The target was a DUF6415 family natural product biosynthesis protein from Actinomycetes. Its site spanned helices and loops, with a hydrophobic patch of leucines bordered by tryptophans, prolines and basic residues.

Target sequence: MSTATSDQHCSDRRISVARWEPPADAELLGELLSKLRSWQPLDGEAVLDDIAAALDDMTPDEAEIAELVQRLCGHLARLTAIAVAAKADQRDAPTAALVQRGRVLRSVDVAGDRAVATHHLRRIGWVTNELMEALVAAKCLKEAA

The starting minibinder, with 63 residues in three helices: SPEESEAKLEKLFEVAREEFREAKDDEAKRKIFFKYSETIAEFFGDGEGAEIRERLRKSLKSA

Here is the predicted structure of the unmutated complex.
């Protein structure tokens, strides 16, 4: 048995990782540049106000539920982006779970049944609150005054 | 087109570098980097967005 040097590096010329290429969608990059020009920090008070409205014992009317769900979905998307940018979801398993639950909740198409829609609103409100608190605890987000 | 996308990506990095040069201290620089990182995470999926953020980070460290 001749010594085939298994560490001979037969393919060592290049340990190839897939070469990264720029995104094909130049229009999306243009939208990103535009968003940066108008960028604003997260409005923590607006988030807390919408959480409080979602968790209030009083049931909102149908139009208010739909509007509040839409705003909270936007808040969750923004909080998720903050978590990903800070790598908080990679460092903290509870945060990763909240991010994933938020993604699932944002994908739900709520029927017109008011009781079901209210329950969905409460769930979104709770997850939004928990994710915000997790990011504050991780120092990824400043505490709202 | 790939050429147009590369040009816009280089424009993104150039604008970020300019903001970095104008920043008065390390905290301002961290805030600028976070602004870009968060916005990239909003627009791109995890794999693609992570690569763009890493390239941005390297571009800013060499500025």
């Amino acid at each position: 048995m001749s010594t085939a040097t298994s560490d001979q590096h037969c393919s060592d010329r290049r340990i190839s990782v897939a070469r990264w290429e720029p995104p094909a969608d130049a229009e999306l990059l243009g939208e990103l540049l535009s968003k940066l020009r108008s960028w604003q920090p997260l409005d923590g008070e607006a988030v807390l106000d919408d959480i409080a409205a979602a968790l209030d014992d009083m049931t909102p009317d149908e139009a208010e539920i739909a509007e509040l769900v839409q705003r909270l979905c936007g808040h969750l998307a923004r909080l998720t982006a903050i978590a990903v940018a800070a790598k908080a979801d990679q460092r903290d398993a509870p945060t990763a779970a909240l991010v994933q639950r938020g993604r699932v909740l944002r994908s739900v198409d709520v029927a017109g049944d008011r009781a079901v829609a209210t329950h969905h609103l409460r769930r979104i409100g709770w997850v939004t609150n928990e994710l915000m608190e997790a990011l504050v605890a991780a120092k990824c987000l400043k505490e709202a005054a | 087109s790939p050429e147009e996308s590369e040009a816009k990506l280089e424009k993104l990095f150039e604008v970020a570098r300019e903001e970095f040069r104008e920043a008065k201290d390390d905290e301002a620089k961290r805030k600028i980097f976070f602004k870009y990182s968060e916005t990239i995470a909003e627009f791109f999926g995890d794999g693609e967005g992570a690569e763009i953020r890493e390239r941005l980070r390297k571009s800013l460290k060499s500025a």

All structures and outcomes here were model predictions, and none was tested experimentally. Each mutant was made from, and compared with, the best design so far, called the reference.

## F44->V

The F44->V mutant was expected to bind far more weakly than the reference. In binder helix 2, F44 had rested against target P23, L28, L29 and L32. No reliable pose emerged, but valine was probably too short to span that hydrophobic surface.

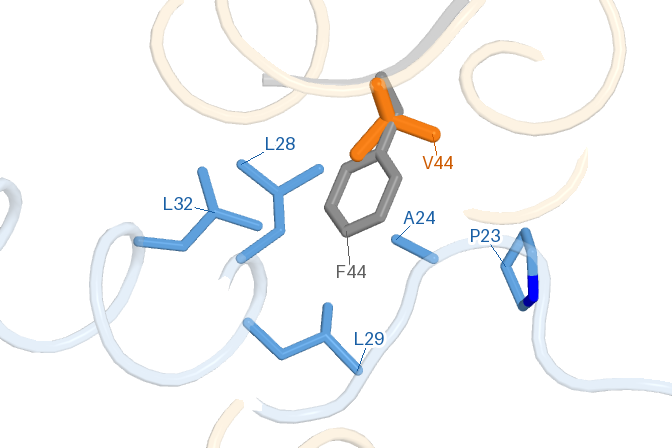
F44->V near target P23, L28, L29 and L32, with the old side chain gray, the new orange and target residues blue. Dashes in these pictures mark polar contacts in a single prediction; a bond that most other predictions lack is treated as absent in the text.

## E42->D

When E42->D was assessed, modelled binding fell far below the reference. E42, in helix 2, had formed a salt bridge with target K35. Aspartate kept the charge but may have lacked the reach, though the mutant's placement was too uncertain to tell.

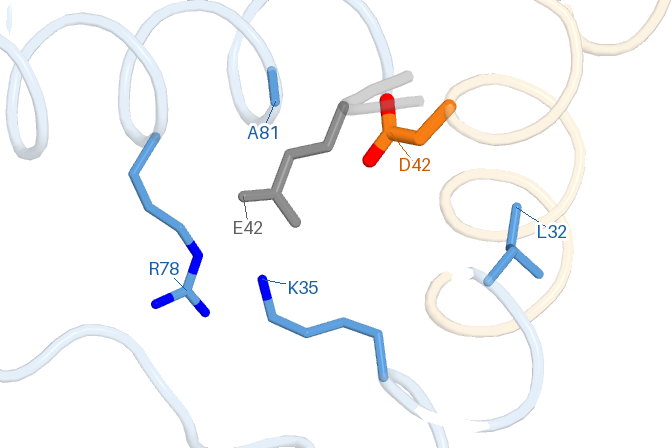
E42->D laid onto the reference pose, near target L32, K35, R78 and A81.

## E38->D and F43->G

The pair E38->D and F43->G was flagged for a large drop in predicted affinity. In helix 2, E38 had paired with target R78 and touched A81 and I82, while binder F43 had covered target L28, E31, L32 and K35. Glycine removed that ring and may have loosened the helix, but no dependable pose emerged and neither replacement could be blamed alone.

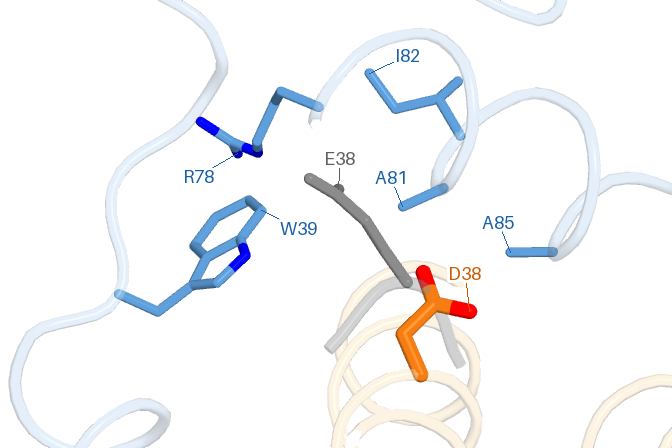
E38->D laid onto the reference pose, near target W39, R78, A81 and I82.

## S37->A

Binding was computed for S37->A, and the replacement hurt it badly. S37, in helix 2, had only grazed target A85, and the mutant could not be placed reliably. The contacts did not explain so large a loss.

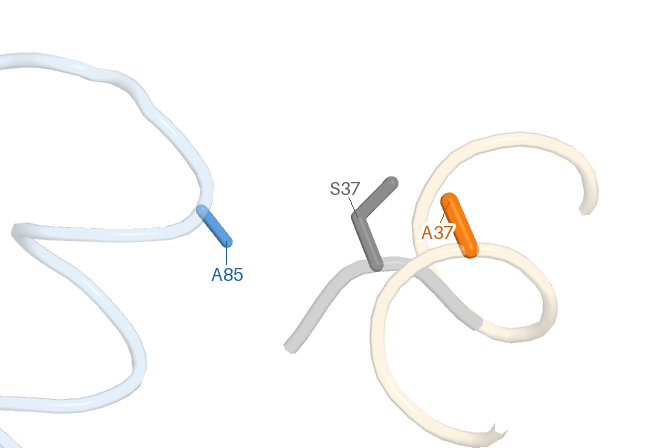
S37->A laid onto the reference pose, beside target A85.

## E6->H

With E6->H, the predicted interaction suffered greatly. E6, in helix 1, had lain against target P22, whereas histidine met target Q40 in a shifted pose. Binder S5 lost its hydrogen bond to the target P23 backbone, and binder I40 and F44 left target L32, suggesting that the cost lay in the wider rearrangement.

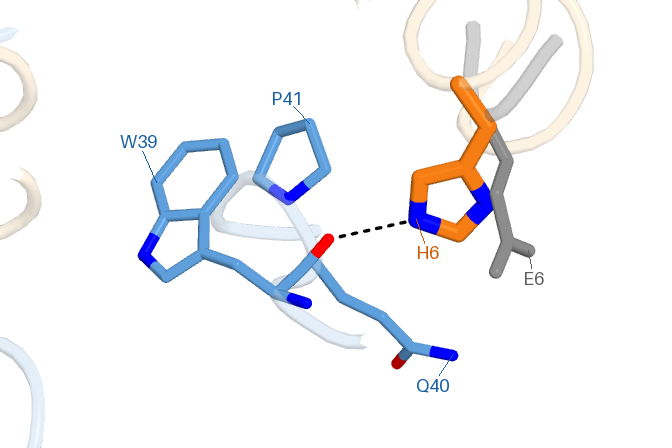
E6->H near target W39, Q40 and P41, with the old binder laid onto the new pose.

## F34->L and E48->P

The binder bearing F34->L and E48->P was predicted to stick far worse than the reference. In helix 2, F34 had pressed against target I82 and A85, but leucine merely brushed target A85 and A86. Proline retained the contact with target P23 yet may have strained helix 3, and binder S5 lost its hydrogen bond to that residue. Either replacement could have been responsible.

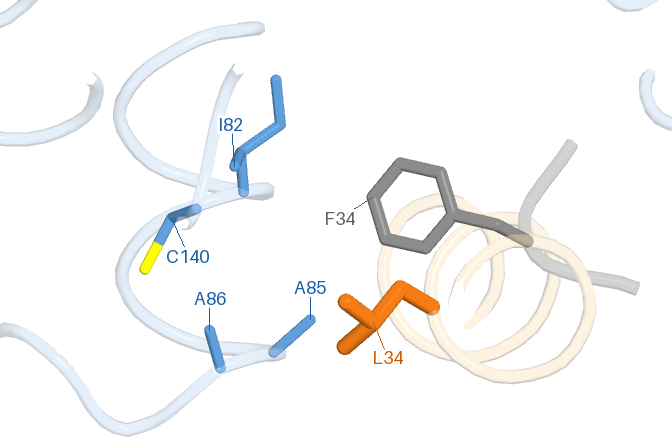
F34->L beside target I82, A85, A86 and C140.

## K8->E, F34->V and E38->T

The mutant combining K8->E, F34->V and E38->T was expected to bind much more weakly. K8, in helix 1, had touched target A26 and L29, while binder F34 and E38 had shared target I82. No trustworthy pose remained. Losing the ring and the salt bridge to target R78 plausibly mattered, but the effects were inseparable.

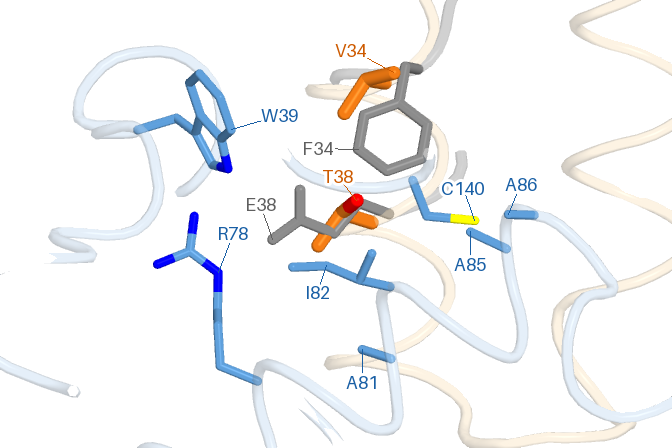
E38->T and F34->V near target W39, R78, I82 and A85.

## I40->V

On assessment, I40->V bound far less strongly than the reference in the model. I40, in helix 2, had leaned on target L32, which valine, one carbon smaller, scarcely reached. The pose shifted, costing contacts with target P22, P23 and L28, so the extra carbon may have helped seat this reference.

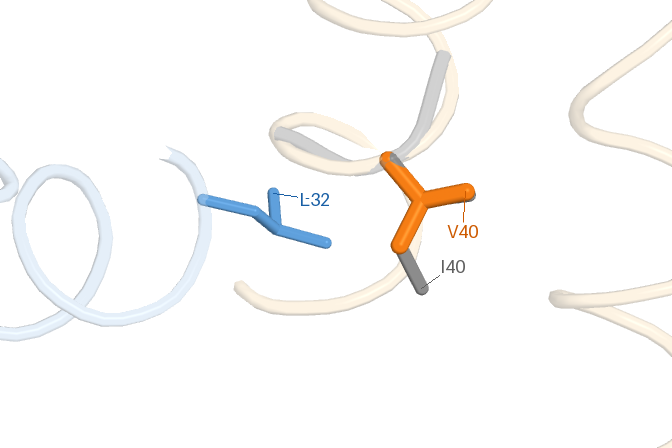
I40->V beside target L32.

## Y36->F

For Y36->F, predicted affinity went up, and the mutant became the reference. This helix 2 ring lay against target L36 before and after, and binder K11 gained a contact with target L33. Removing the hydroxyl probably suited the nonpolar leucine surface.

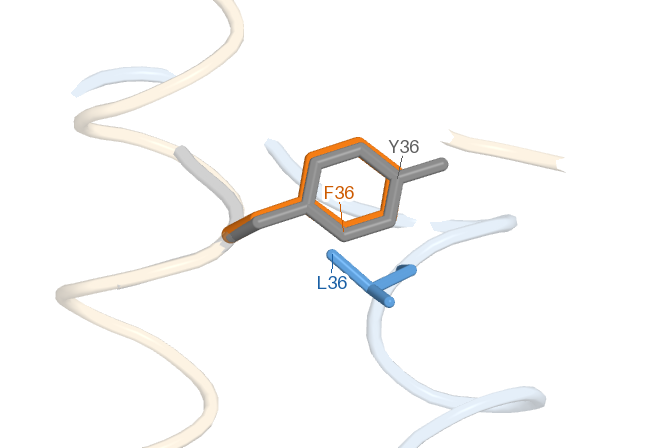
Binder Y36->F beside target L36.

## S5->L and E51->L

Evaluated together, S5->L and E51->L sharply reduced predicted binding. S5, in helix 1, had hydrogen-bonded to the target P23 backbone and touched target A26; E51, in helix 3, had rested on target W20. Neither leucine found a lasting partner, and binder L9 also left target W20. Added hydrophobicity apparently offered little without a fit.

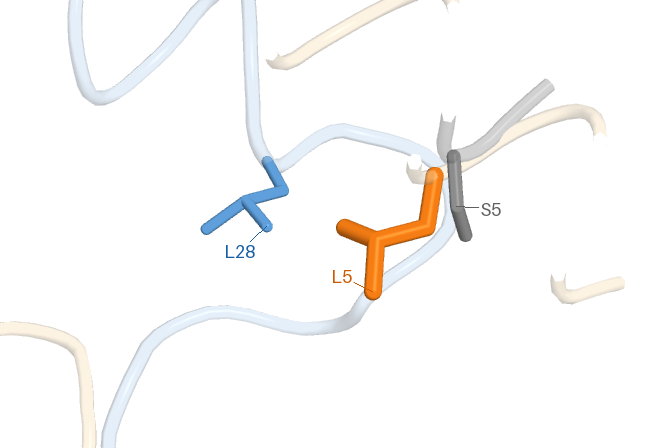
S5->L near target L28, with the old binder laid onto the new pose.

## K35->R and E38->R

With binder K35->R and E38->R, the modelled interaction suffered severely, leaving no credible pose. In helix 2, K35 had lain along target L36 and W39, and E38 had paired with target R78. Placing a positive charge opposite that arginine likely caused repulsion, although this replacement was not isolated.

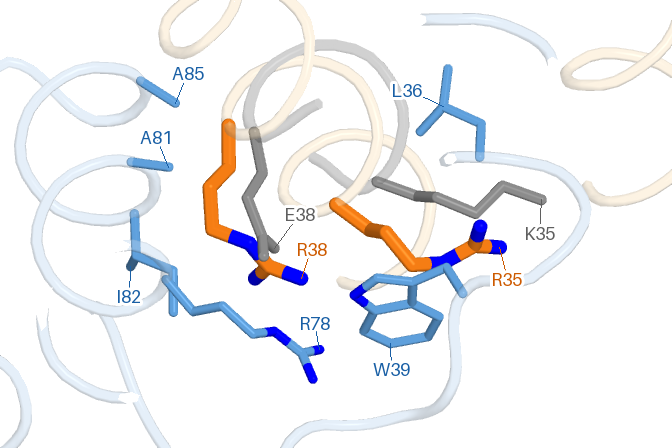
Binder E38->R and K35->R near target L36, W39, R78 and I82.

## S5->A and T39->V

The binder bearing S5->A and T39->V was predicted to stick better and became the reference. Alanine gave up the hydrogen bond to target P23 but nestled against target A24 and A26. In helix 2, valine kept threonine's contacts with target L32, K35 and L36, offering a methyl in place of a hydroxyl. Either may have improved the nonpolar fit, even as binder I40 lost touch with target L32.

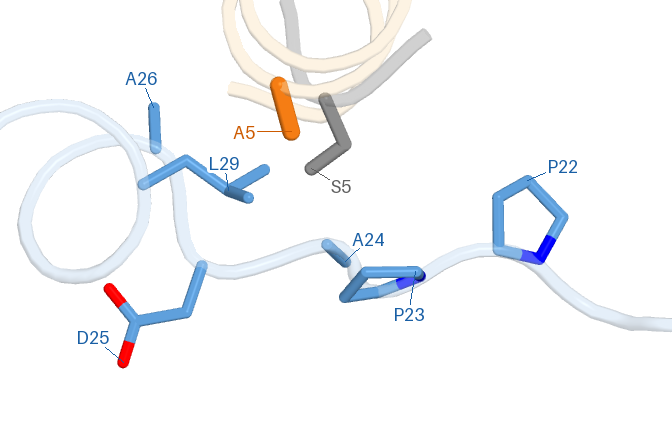
S5->A near target P23, A24, A26 and L29.

## E6->R, K8->L and A63->V

The mutant with E6->R, K8->L and A63->V was expected to bind more strongly, and all three were carried forward. Binder positions 6 and 63 had no persistent target contact before or after. Leucine kept lysine's contacts with target A26, L29 and L33, perhaps suiting them better without a charge, though none of the three was tested alone.

Elsewhere, binder R30 gained a hydrogen bond to the target K139 backbone and contact with target C140, and binder F33 reached target A85. Binder K11 and A41 lost contacts.

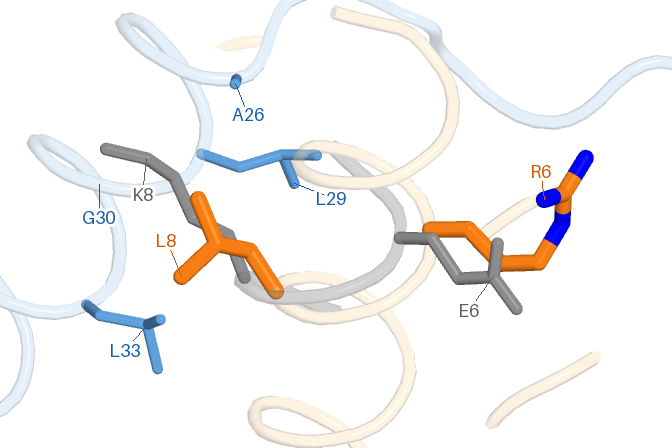
K8->L and E6->R, with target A26, L29, G30 and L33.

## E38->D

Assessed alone, E38->D gave far weaker computed binding than the reference. Aspartate kept the salt bridge to target R78 and hydrogen-bonded to target W39, but lost glutamate's packing against target A81 and I82. Binder R30 and F34 lost contacts too, despite gains in helix 1. Length therefore seemed to matter even with the charge preserved.

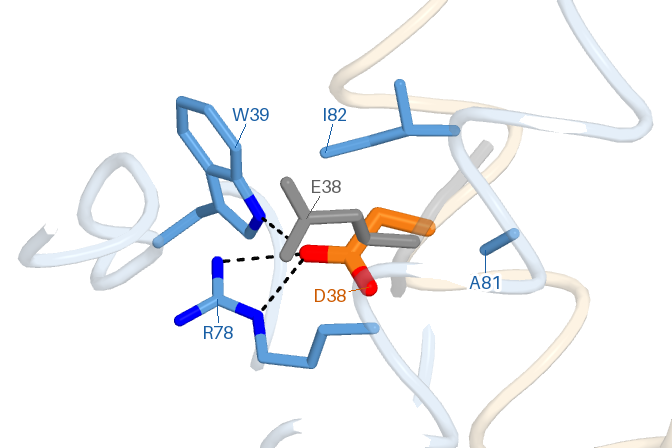
E38->D among target W39, R78, A81 and I82.

## A5->F

For A5->F, predicted affinity went steeply down. Alanine had fitted against target A24 and A26, whereas phenylalanine made a backbone hydrogen bond to target D25 in a shifted pose. That brought binder E4 near the like charge of target D25 and parted binder L9 from target W20. The ring was probably too bulky.

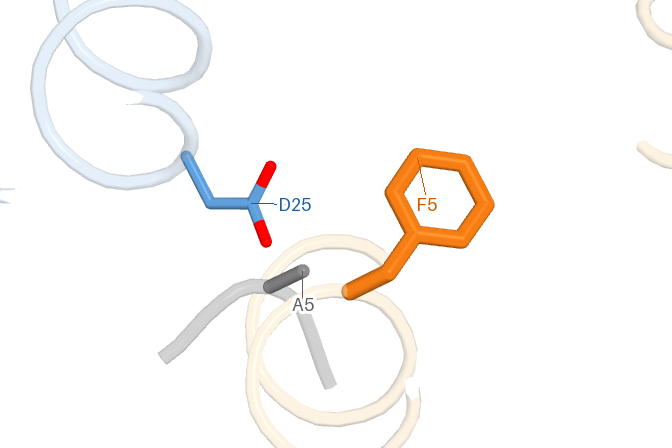
A5->F beside target D25, with the old binder laid onto the new pose.

## L9->K

Binding was modelled for L9->K, which hurt it greatly. L9, in helix 1, had touched target W20 and L29, but lysine held no stable contact. The pose moved, and binder A5 and L8 left target A26. A charge presumably fitted poorly between these hydrophobic partners.

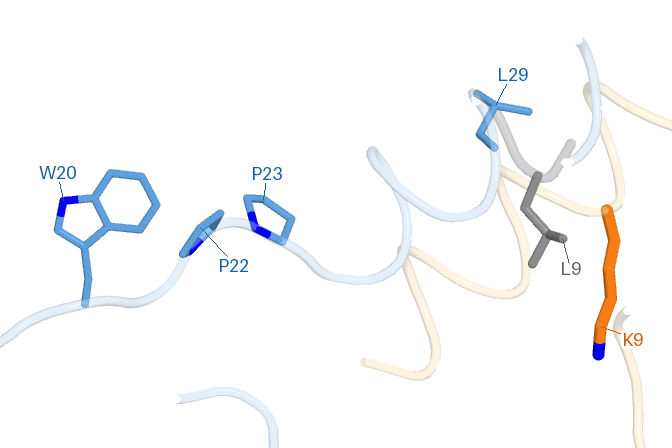
L9->K near target W20, P22, P23 and L29.

## L12->M

With L12->M, the predicted interaction suffered. In helix 1, methionine kept leucine's contacts with target L32 and L33 and added target L36. Binder A41 regained contacts while binder R30 and F33 lost theirs. That trade, or methionine's greater flexibility, may have outweighed the added reach.

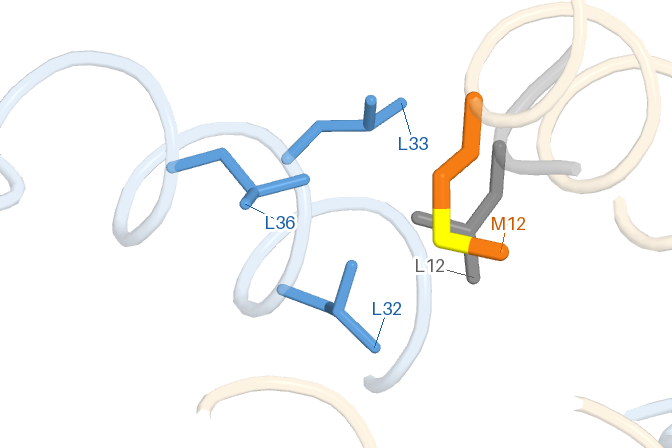
L12->M beside target L32, L33 and L36.

## What the predictions favored

The best design carried S5->A, E6->R, K8->L, Y36->F, T39->V and A63->V, and was predicted to bind far better than the start.

Final sequence: SPEEARALLEKLFEVAREEFREAKDDEAKRKIFFKFSEVIAEFFGDGEGAEIRERLRKSLKSV

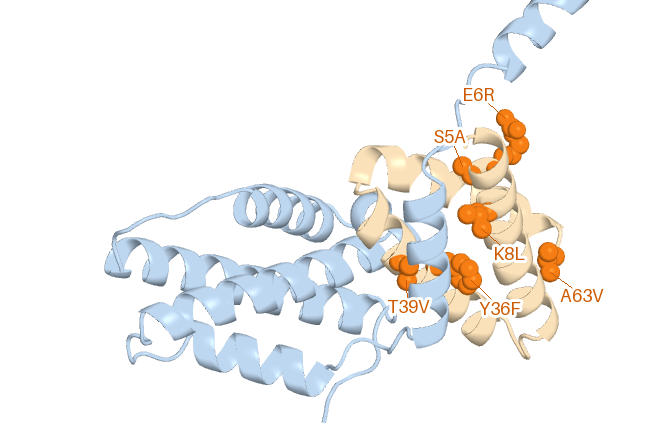
The final complex, with the target pale blue, the binder pale orange and side chains differing from the start as orange spheres.

The predictions favored a nonpolar binder face of L8, L9, L12, F36, V39, F43 and F44 over the target's leucine-rich helix and W20. Among the gains, only phenylalanine at 36 was isolated. Around that core, they favored a small residue at binder position 5, phenylalanine at 34 against target I82 and A85, and glutamates at 38 and 42 to reach target R78 and K35.

They disfavored bulk at binder position 5, lysine at 9, methionine at 12, shorter acids at 38 or 42, and valine at 40 or 44. Histidine at 6 and alanine at 37 also fared poorly, so even positions with little target contact could not be assumed free to change.